# Substitutions in a minibinder against a Kutzneria helix-turn-helix protein

The starting design is a 73-residue minibinder that rests two helices against a helix-turn-helix domain protein from Kutzneria. The target sequence may represent just one domain of that protein.

Target: MHESRDTESATFGALADPSRRAVLRLLSEHPELTASQIAAGFHHIGRTAVSTHLRILREAGLVQERRQGRFRLYSLRTRPVEEAVTVLSRLVTTHRHQPHHRVEQPIRLTGG

Starting design: SSPTEYTLYLYKKDANGKWVVAGEVKVPNAKGASKSQLEGVETFLKNVNYEGDPEEALKDLLEELEAILAARQ

Backbone model:
Amino acid sequence: MHESRDTESATFGALADPSRRAVLRLLSEHPELTASQIAAGFHHIGRTAVSTHLRILREAGLVQERRQGRFRLYSLRTRPVEEAVTVLSRLVTTHRHQPHHRVEQPIRLTGG
Amino acid sequence: SSPTEYTLYLYKKDANGKWVVAGEVKVPNAKGASKSQLEGVETFLKNVNYEGDPEEALKDLLEELEAILAARQ
């Protein structure tokens, strides 16, 4: 069995963390930001954690990195976000013919 | 035979800290989502903390991503 290299699977994994989604939201409001500028936008995310989030987002294809001199500038790549929207729209629309989930109540999901 | 639907599993930690299946969402395959796309969605559902319907978690993500795209303009 070959190792998976599917960027789409990595995209949804990267989107599972609310801090990473907050970074993407900040980047959607600006053309480019440095990691220090991104960290300054959050009270509870330190520079090291921002760097880790940016690495995961870049590896998933959701942000791109551009060097300008000794600065690294990060920007949002909209195409993978558009692709995720397409997938989610299909899944949500498919469930509309069901009036609601069954009477069983969902159990609280606790992520890692 | 070809699957007509896929099952996405939701997990939670039990009292002993062990991951157990807490529920599932079935999605029809009629819309042509790939297996890797659905596995990605399952990964998202596994890692979010939600108290409601798993479909609501997907709808919330969709709305957040749509807002991200709108802000980019």
């Amino acid at each position: 069995m070959h190792e998976s290299r599917d960027t789409e699977s990595a995209t949804f994994g990267a989107l599972a963390d609310p801090s990473r989604r907050a970074v993407l939201r900040l980047l959607s409001e600006h053309p480019e930001l440095t990691a220090s500028q991104i960290a300054a936008g959050f009270h509870h995310i330190g520079r090291t954690a921002v760097s880790t989030h940016l690495r995961i987002l870049r590896e998933a294809g959701l942000v791109q990195e551009r060097r300008q001199g000794r600065f690294r500038l990060y920007s949002l790549r909209t195409r993978p976000v558009e692709e995720a929207v397409t997938v989610l729209s299909r899944l949500v629309t498919t469930h509309r013919h069901q009036p609601h989930h069954r009477v069983e109540q969902p159990i609280r999901l606790t992520g890692g | 035979s070809s699957p007509t639907e896929y099952t996405l599993y939701l997990y939670k930690k039990d009292a002993n800290g062990k991951w157990v299946v807490a529920g599932e969402v079935k999605v029809p395959n009629a819309k042509g989502a790939s297996k890797s796309q659905l596995e990605g969605v399952e990964t998202f559902l596994k890692n979010v903390n939600y108290e409601g319907d798993p479909e609501e978690a997907l709808k919330d993500l969709l709305e957040e991503l749509e807002a991200i795209l709108a802000a980019r303009q």

Binder helix 1 lays L38, V41 and F44 over a hydrophobic surface formed by target F12, L15, A16 and L91. Helix 2 places L58, L61, L62, L65 and L69 along target V81, V85, L88 and V92. Binder E64 forms salt bridges with target R21 and R25, while binder R72 hydrogen-bonds to the backbone of target H30.

All structures and outcomes here come from calculation, and none has been measured. Each design is built on and compared with the reference, the best design up to that point. Substitutions are always in the binder.

## Design 1: N47S and E66M

N47S and E66M are predicted to be tolerated, and the starting design remains the reference. The binder shifts, but serine in helix 1 grazes target A16 as asparagine does. In helix 2, methionine keeps the glutamate's contact with target V85, suggesting that this contact needs no charge.

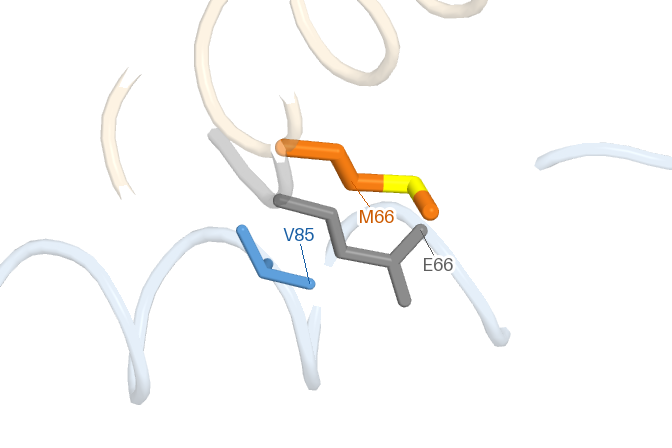
E66M beside target V85, with the old side chain in gray, the new one in orange and target residues in blue. Dashes in these pictures mark polar contacts in a single prediction; a bond that most other predictions lack is treated as absent in the text.

## Design 2: K46F and E55Y

The calculation neither favors nor disfavors K46F with E55Y. Position 46 in helix 1 only brushes target L109, whichever side chain it carries. Tyrosine at 55 in helix 2 makes fuller contact with target H95, while binder I68 loses target S28. The added aromatic surface brings no net gain, and neither substitution is kept.

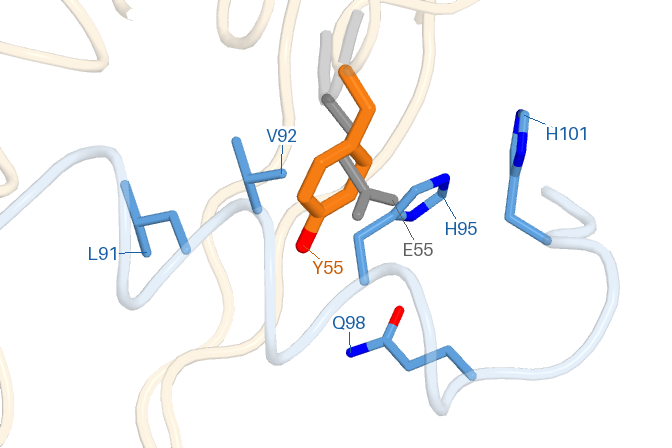
E55Y with target L91, V92, H95, Q98 and H101.

## Design 3: L62M and L65N

With L62M and L65N, the design is expected to be a weaker binder and is set aside. Both sites lie in helix 2, and the binder moves on the target. Methionine keeps target L88 but trades V85 for S89. Asparagine retains only target V81, giving up L15 and V85. A polar amide plausibly suits this hydrophobic patch poorly, though the pair leaves the cause unresolved.

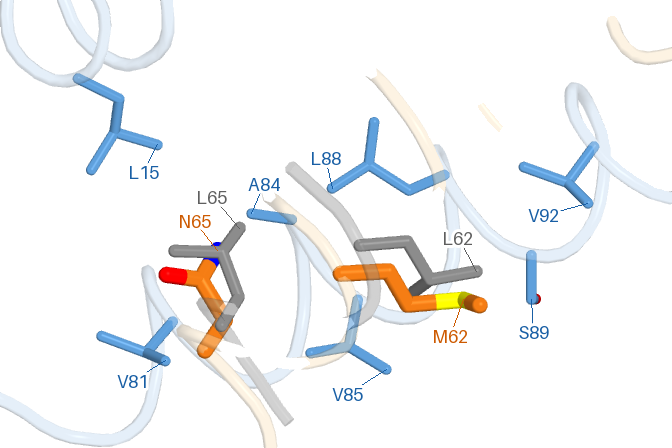
L65N and L62M among target L15, V81, A84, V85, L88, S89 and V92.

## Design 4: P28E and Y50F

P28E and Y50F are computed to be neutral, leaving the reference unchanged. Position 28 in strand 2 has no consistent target contact as proline or glutamate. Removing the hydroxyl at loop position 50 ends a faint contact with target P106 and I107, apparently at little cost. The binder resettles, and its S36 meets target R5.

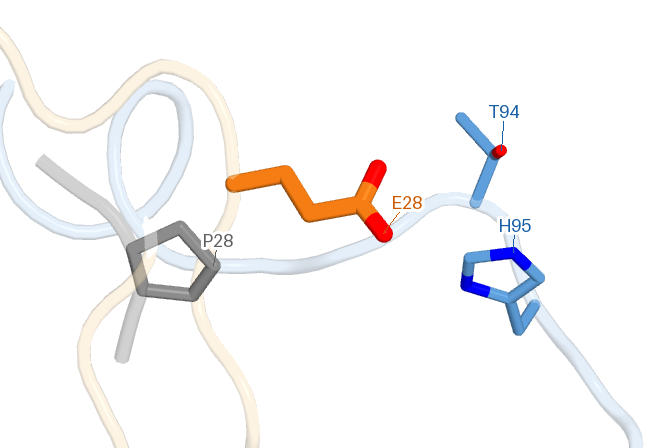
P28E with target T94 and H95.

## Design 5: K31Y and G52E

No change in affinity is expected from K31Y and G52E, and they are not retained. Both are loop positions. Tyrosine skims target R90 as lysine does, and position 52 stays free of any lasting target contact. Although the binder shifts, neither new side chain finds a real partner.

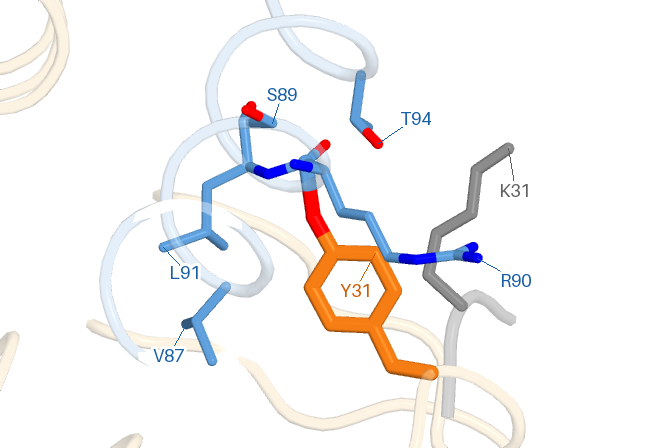
K31Y with target V87, S89, R90, L91 and T94.

## Design 6: N47D and L69R

The combination of N47D and L69R is predicted to be tolerated, without displacing the reference. Aspartate keeps the light touch on target A16. Late in helix 2, arginine gives up target T78 and V81 and stays against E82, though without a salt bridge. The binder moves, and its L65 loses target V81 and V85. The contacts do not explain why these losses cost so little.

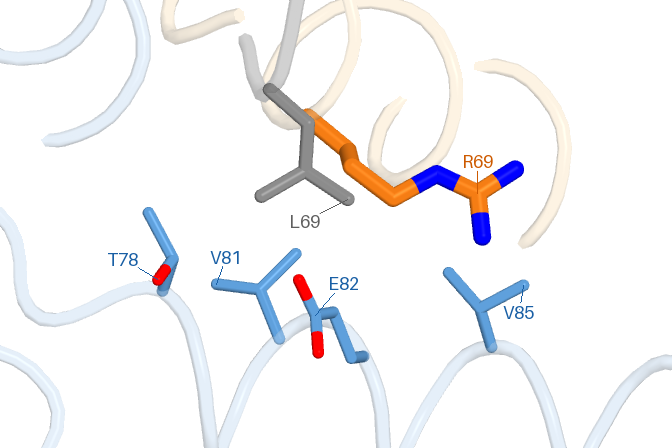
L69R with target T78, V81, E82 and V85.

## Design 7: Q37M and E55D

Q37M with E55D leaves predicted binding about level, so the reference stands. Methionine in helix 1 keeps target V87 and exchanges E8 for F12, a natural partner for a nonpolar side chain. Aspartate at 55 settles against target H95. In the altered placement, binder L8 reaches target L109 and binder V25 reaches target H95, while binder L58 leaves target L88. Gains and losses may cancel.

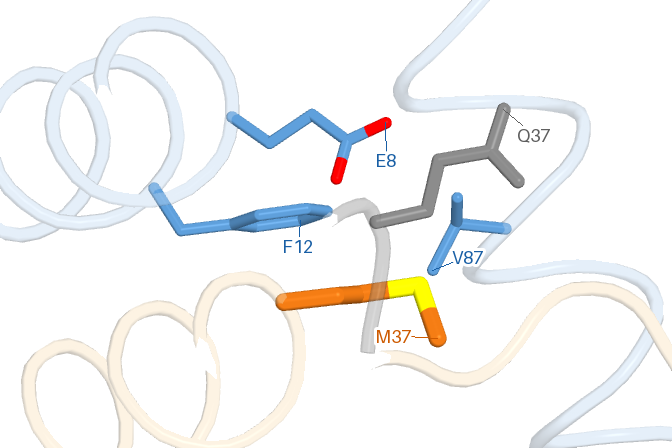
Q37M with target E8, F12 and V87.

## Design 8: V41P and L61K

V41P and L61K are predicted to be severely damaging and are discarded. Proline keeps target F12 and swaps L91 for V87, but it lacks a backbone NH and may distort helix 1. In helix 2, lysine loses the leucine's contacts with target F12 and L88 and brings a positive charge near target R21.

The binder rearranges, with new contacts from its L8, V25 and F44 but lost ones from Q37, L58 and L65. Helix strain, lost hydrophobic contact and charge repulsion could each contribute.

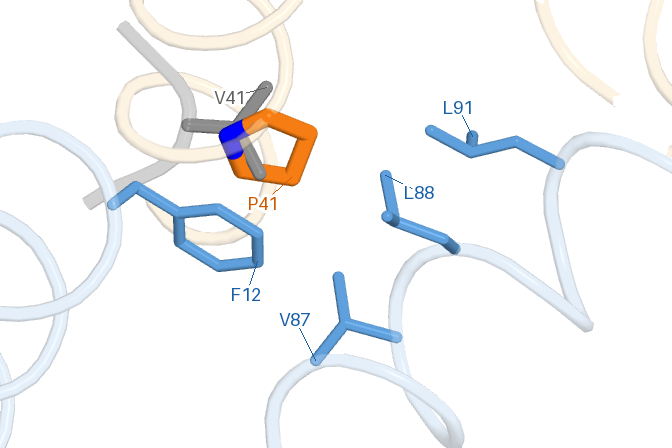
V41P with target F12, V87, L88 and L91.

## Design 9: P28E and A33V

P28E and A33V are predicted to be advantageous, and this design becomes the reference. The binder shifts, with E28 still making no consistent target contact. At loop position 33, valine reaches target R90 where alanine has no partner, probably using the arginine's aliphatic stem. P28E also appears in the neutral design 4, which makes valine the likelier contributor, but A33V is not tested alone.

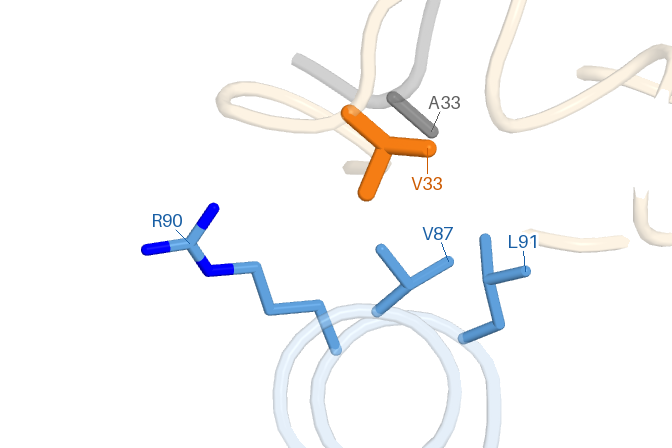
A33V with target V87, R90 and L91.

## Design 10: S34M and L65Y

The calculation strongly disfavors S34M with L65Y, and both are dropped. Loop position 34 stays clear of the target. Tyrosine at 65 keeps target L15 and V81 but loses V85. As the binder moves, its L58 leaves target L88 and its I68 leaves target L24. The ring may be too bulky for the leucine's place. Together with design 3, this suggests that position 65 needs both hydrophobicity and the right size.

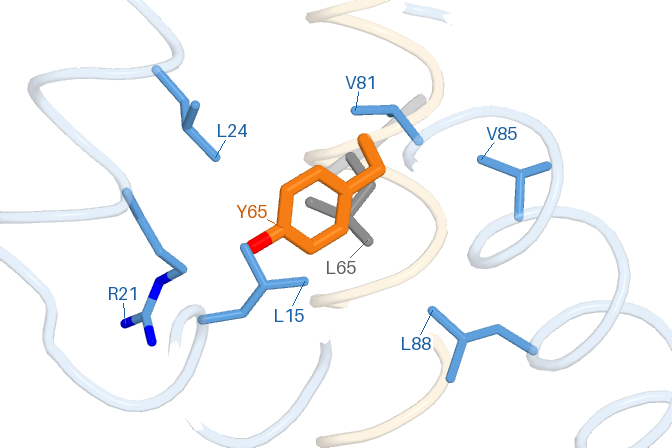
L65Y with target L15, R21, L24, V81, V85 and L88, the old binder being overlaid on the new pose.

## Design 11: L58I and L62I

L58I and L62I together are expected to reduce affinity, so the leucines stay. I58 still meets target L88 and V92, while I62 keeps L88 and loses V85. Binder L61 also loses target F12, although binder V33 and V41 gain target V87 and L88, respectively. Isoleucine is as hydrophobic as leucine but branches closer to the backbone, which may spoil the fit of helix 2.

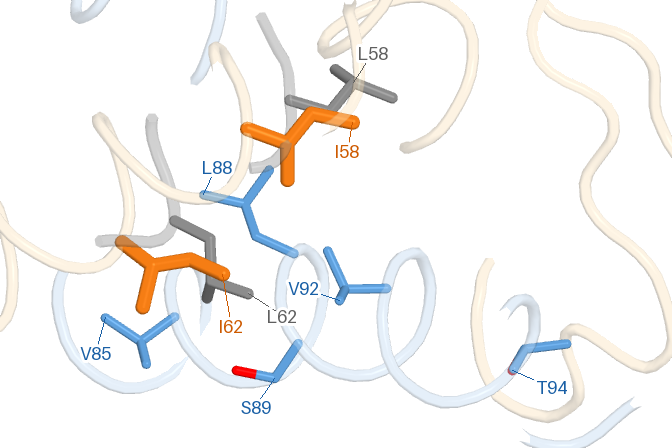
L62I and L58I with target V85, L88, S89, V92 and T94.

## Design 12: K59M and L69M

The methionine pair K59M and L69M is computed to make little difference and is not carried forward. In helix 2, M59 keeps target V92 and adds R96, while M69 preserves the contacts with target T78, V81 and E82. A long, flexible nonpolar chain seems an adequate stand-in at both sites.

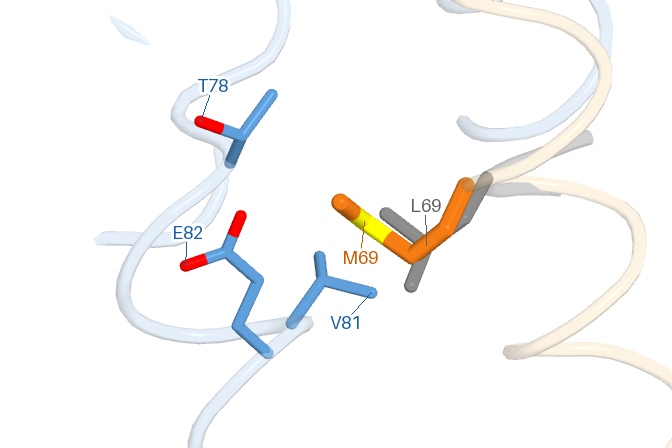
L69M with target T78, V81 and E82, the old binder being overlaid on the new pose.

## Design 13: F44Y and R72W

F44Y and R72W are predicted to be tolerated, and the reference holds. Tyrosine covers target F12, L15 and A16 just as phenylalanine does, so there appears to be room for a hydroxyl. At the end of helix 2, the reference's arginine rests against target T78. Tryptophan extends to S28 and L76 as well, without a computed benefit.

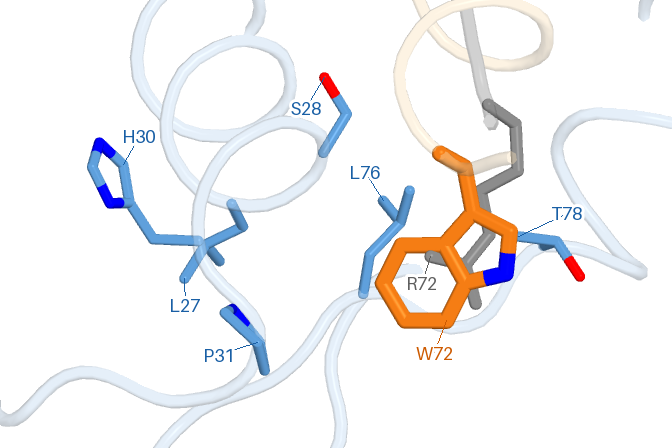
R72W with target L27, S28, H30, P31, L76 and T78.

## Design 14: V33Y and L62Q

With V33Y and L62Q, expected affinity is essentially unchanged, and neither is adopted. Tyrosine keeps target R90 and adds L91, which binder L38 loses. Glutamine keeps target L88 and trades V85 for S89, as methionine does in design 3. Unless the tyrosine masks a cost, position 62 can do without V85, so that loss alone is a poor explanation for designs 3 and 11.

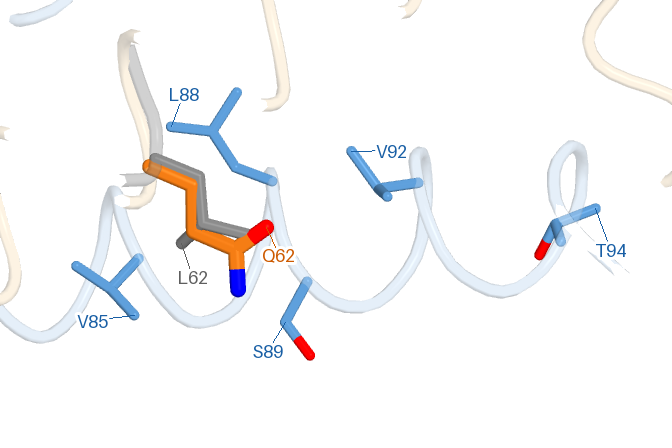
L62Q with target V85, L88, S89, V92 and T94.

## Design 15: I68T and R72Q

The calculation rates I68T and R72Q level with the reference, which is retained. Threonine stays against target R25, loses L24, and now meets S28 through a backbone hydrogen bond. Glutamine hydrogen-bonds to target T78, which binder L69 no longer touches. This end of helix 2 seems able to exchange nonpolar contacts for polar ones.

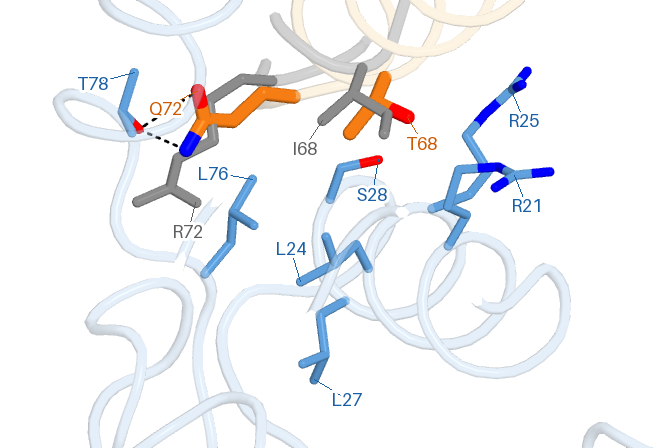
I68T and R72Q with target R21, L24, R25, L27, S28, L76 and T78.

## Design 16: V25M and E64D

V25M and E64D are computed to be favorable, and both pass into a new reference. Methionine in strand 2 just reaches target L91 and V92, where valine has no regular contact. The shorter acid at 64 in helix 2 keeps the salt bridge to target R21 and adds one to R102. Binder L65 also gains target A84. A carboxylate paired with both arginines is a plausible source of the gain, but the methionine's share is unknown.

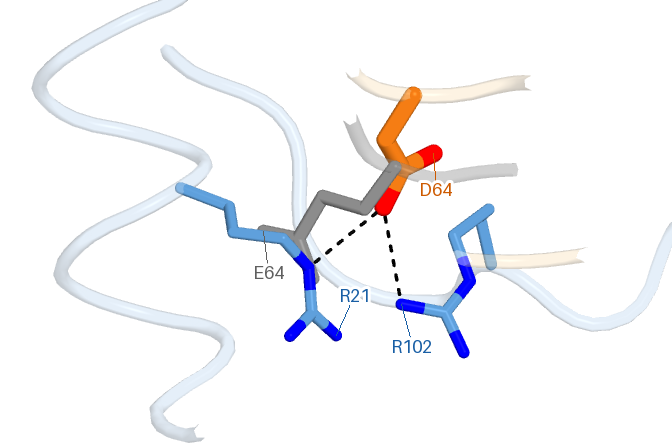
E64D with target R21 and R102.

## Design 17: V48S and K59A

V48S and K59A are disfavored by the calculation and are not kept. Loop position 48 grazes target A16 either way. In this reference, K59 lies against target V92 and H97 and hydrogen-bonds to H97. Alanine loses that bond and only brushes target V92 and R96. Binder L58 also loses target V92, while binder M25 and E55 gain target H95. Since methionine at 59 is tolerated on an earlier reference, lost length may matter more than lost charge, though V48S could also contribute.

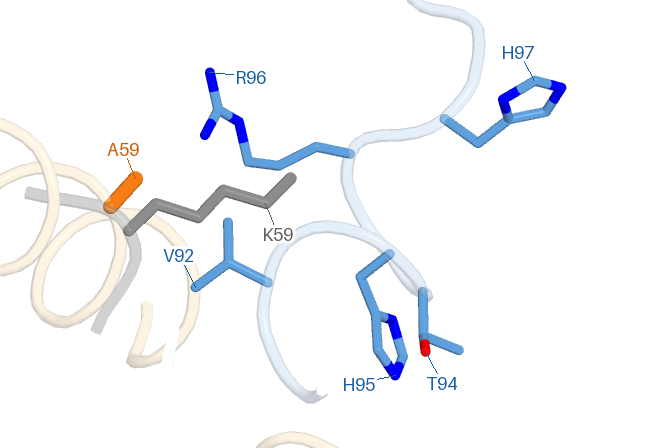
K59A with target V92, T94, H95, R96 and H97.

## What the predictions favor against this target

The best design overall is design 16, carrying V25M, P28E, A33V and E64D. It is expected to be a much stronger binder than the start, and its interface is modelled with confidence.

Final design: SSPTEYTLYLYKKDANGKWVVAGEMKVENAKGVSKSQLEGVETFLKNVNYEGDPEEALKDLLEDLEAILAARQ

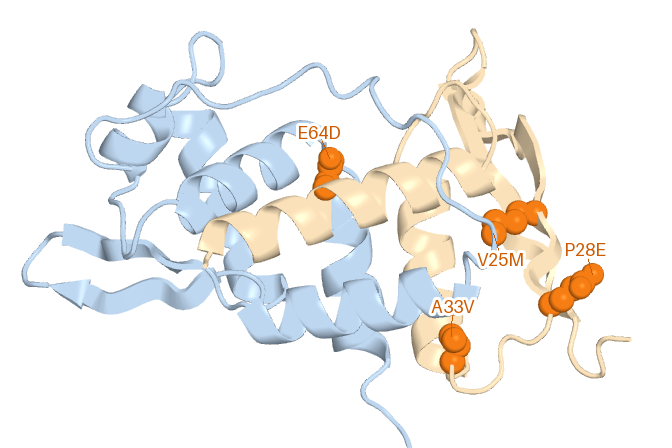
The whole final complex, with the target in pale blue, the binder in pale orange and side chains that differ from the start as orange spheres.

The predictions favor a closely fitted hydrophobic center. Binder L58, L61, L62 and L65 cover target F12, L15, V81, A84, V85, L88 and V92. Binder V27, L38 and V41 gather around target L91, and an aromatic ring at binder position 44 covers target F12, L15 and A16. Leucine is the best-supported choice at 58, 61 and 65, while 62 may accept glutamine.

Around that center, the calculations favor valine or tyrosine at binder position 33 against target R90 and L91, a long side chain at 59 against target V92, and aspartate at 64 paired with target R21 and R102. In the final model, binder D60 and E66 add salt bridges to target R102 and R96, respectively. Binder positions 68, 69 and 72 appear to accept varied chemistry.

The changes to avoid, each inferred from a paired substitution, are proline at binder position 41, a positive charge at 61 near target R21, asparagine or tyrosine at 65, isoleucine at both 58 and 62, and alanine at 59.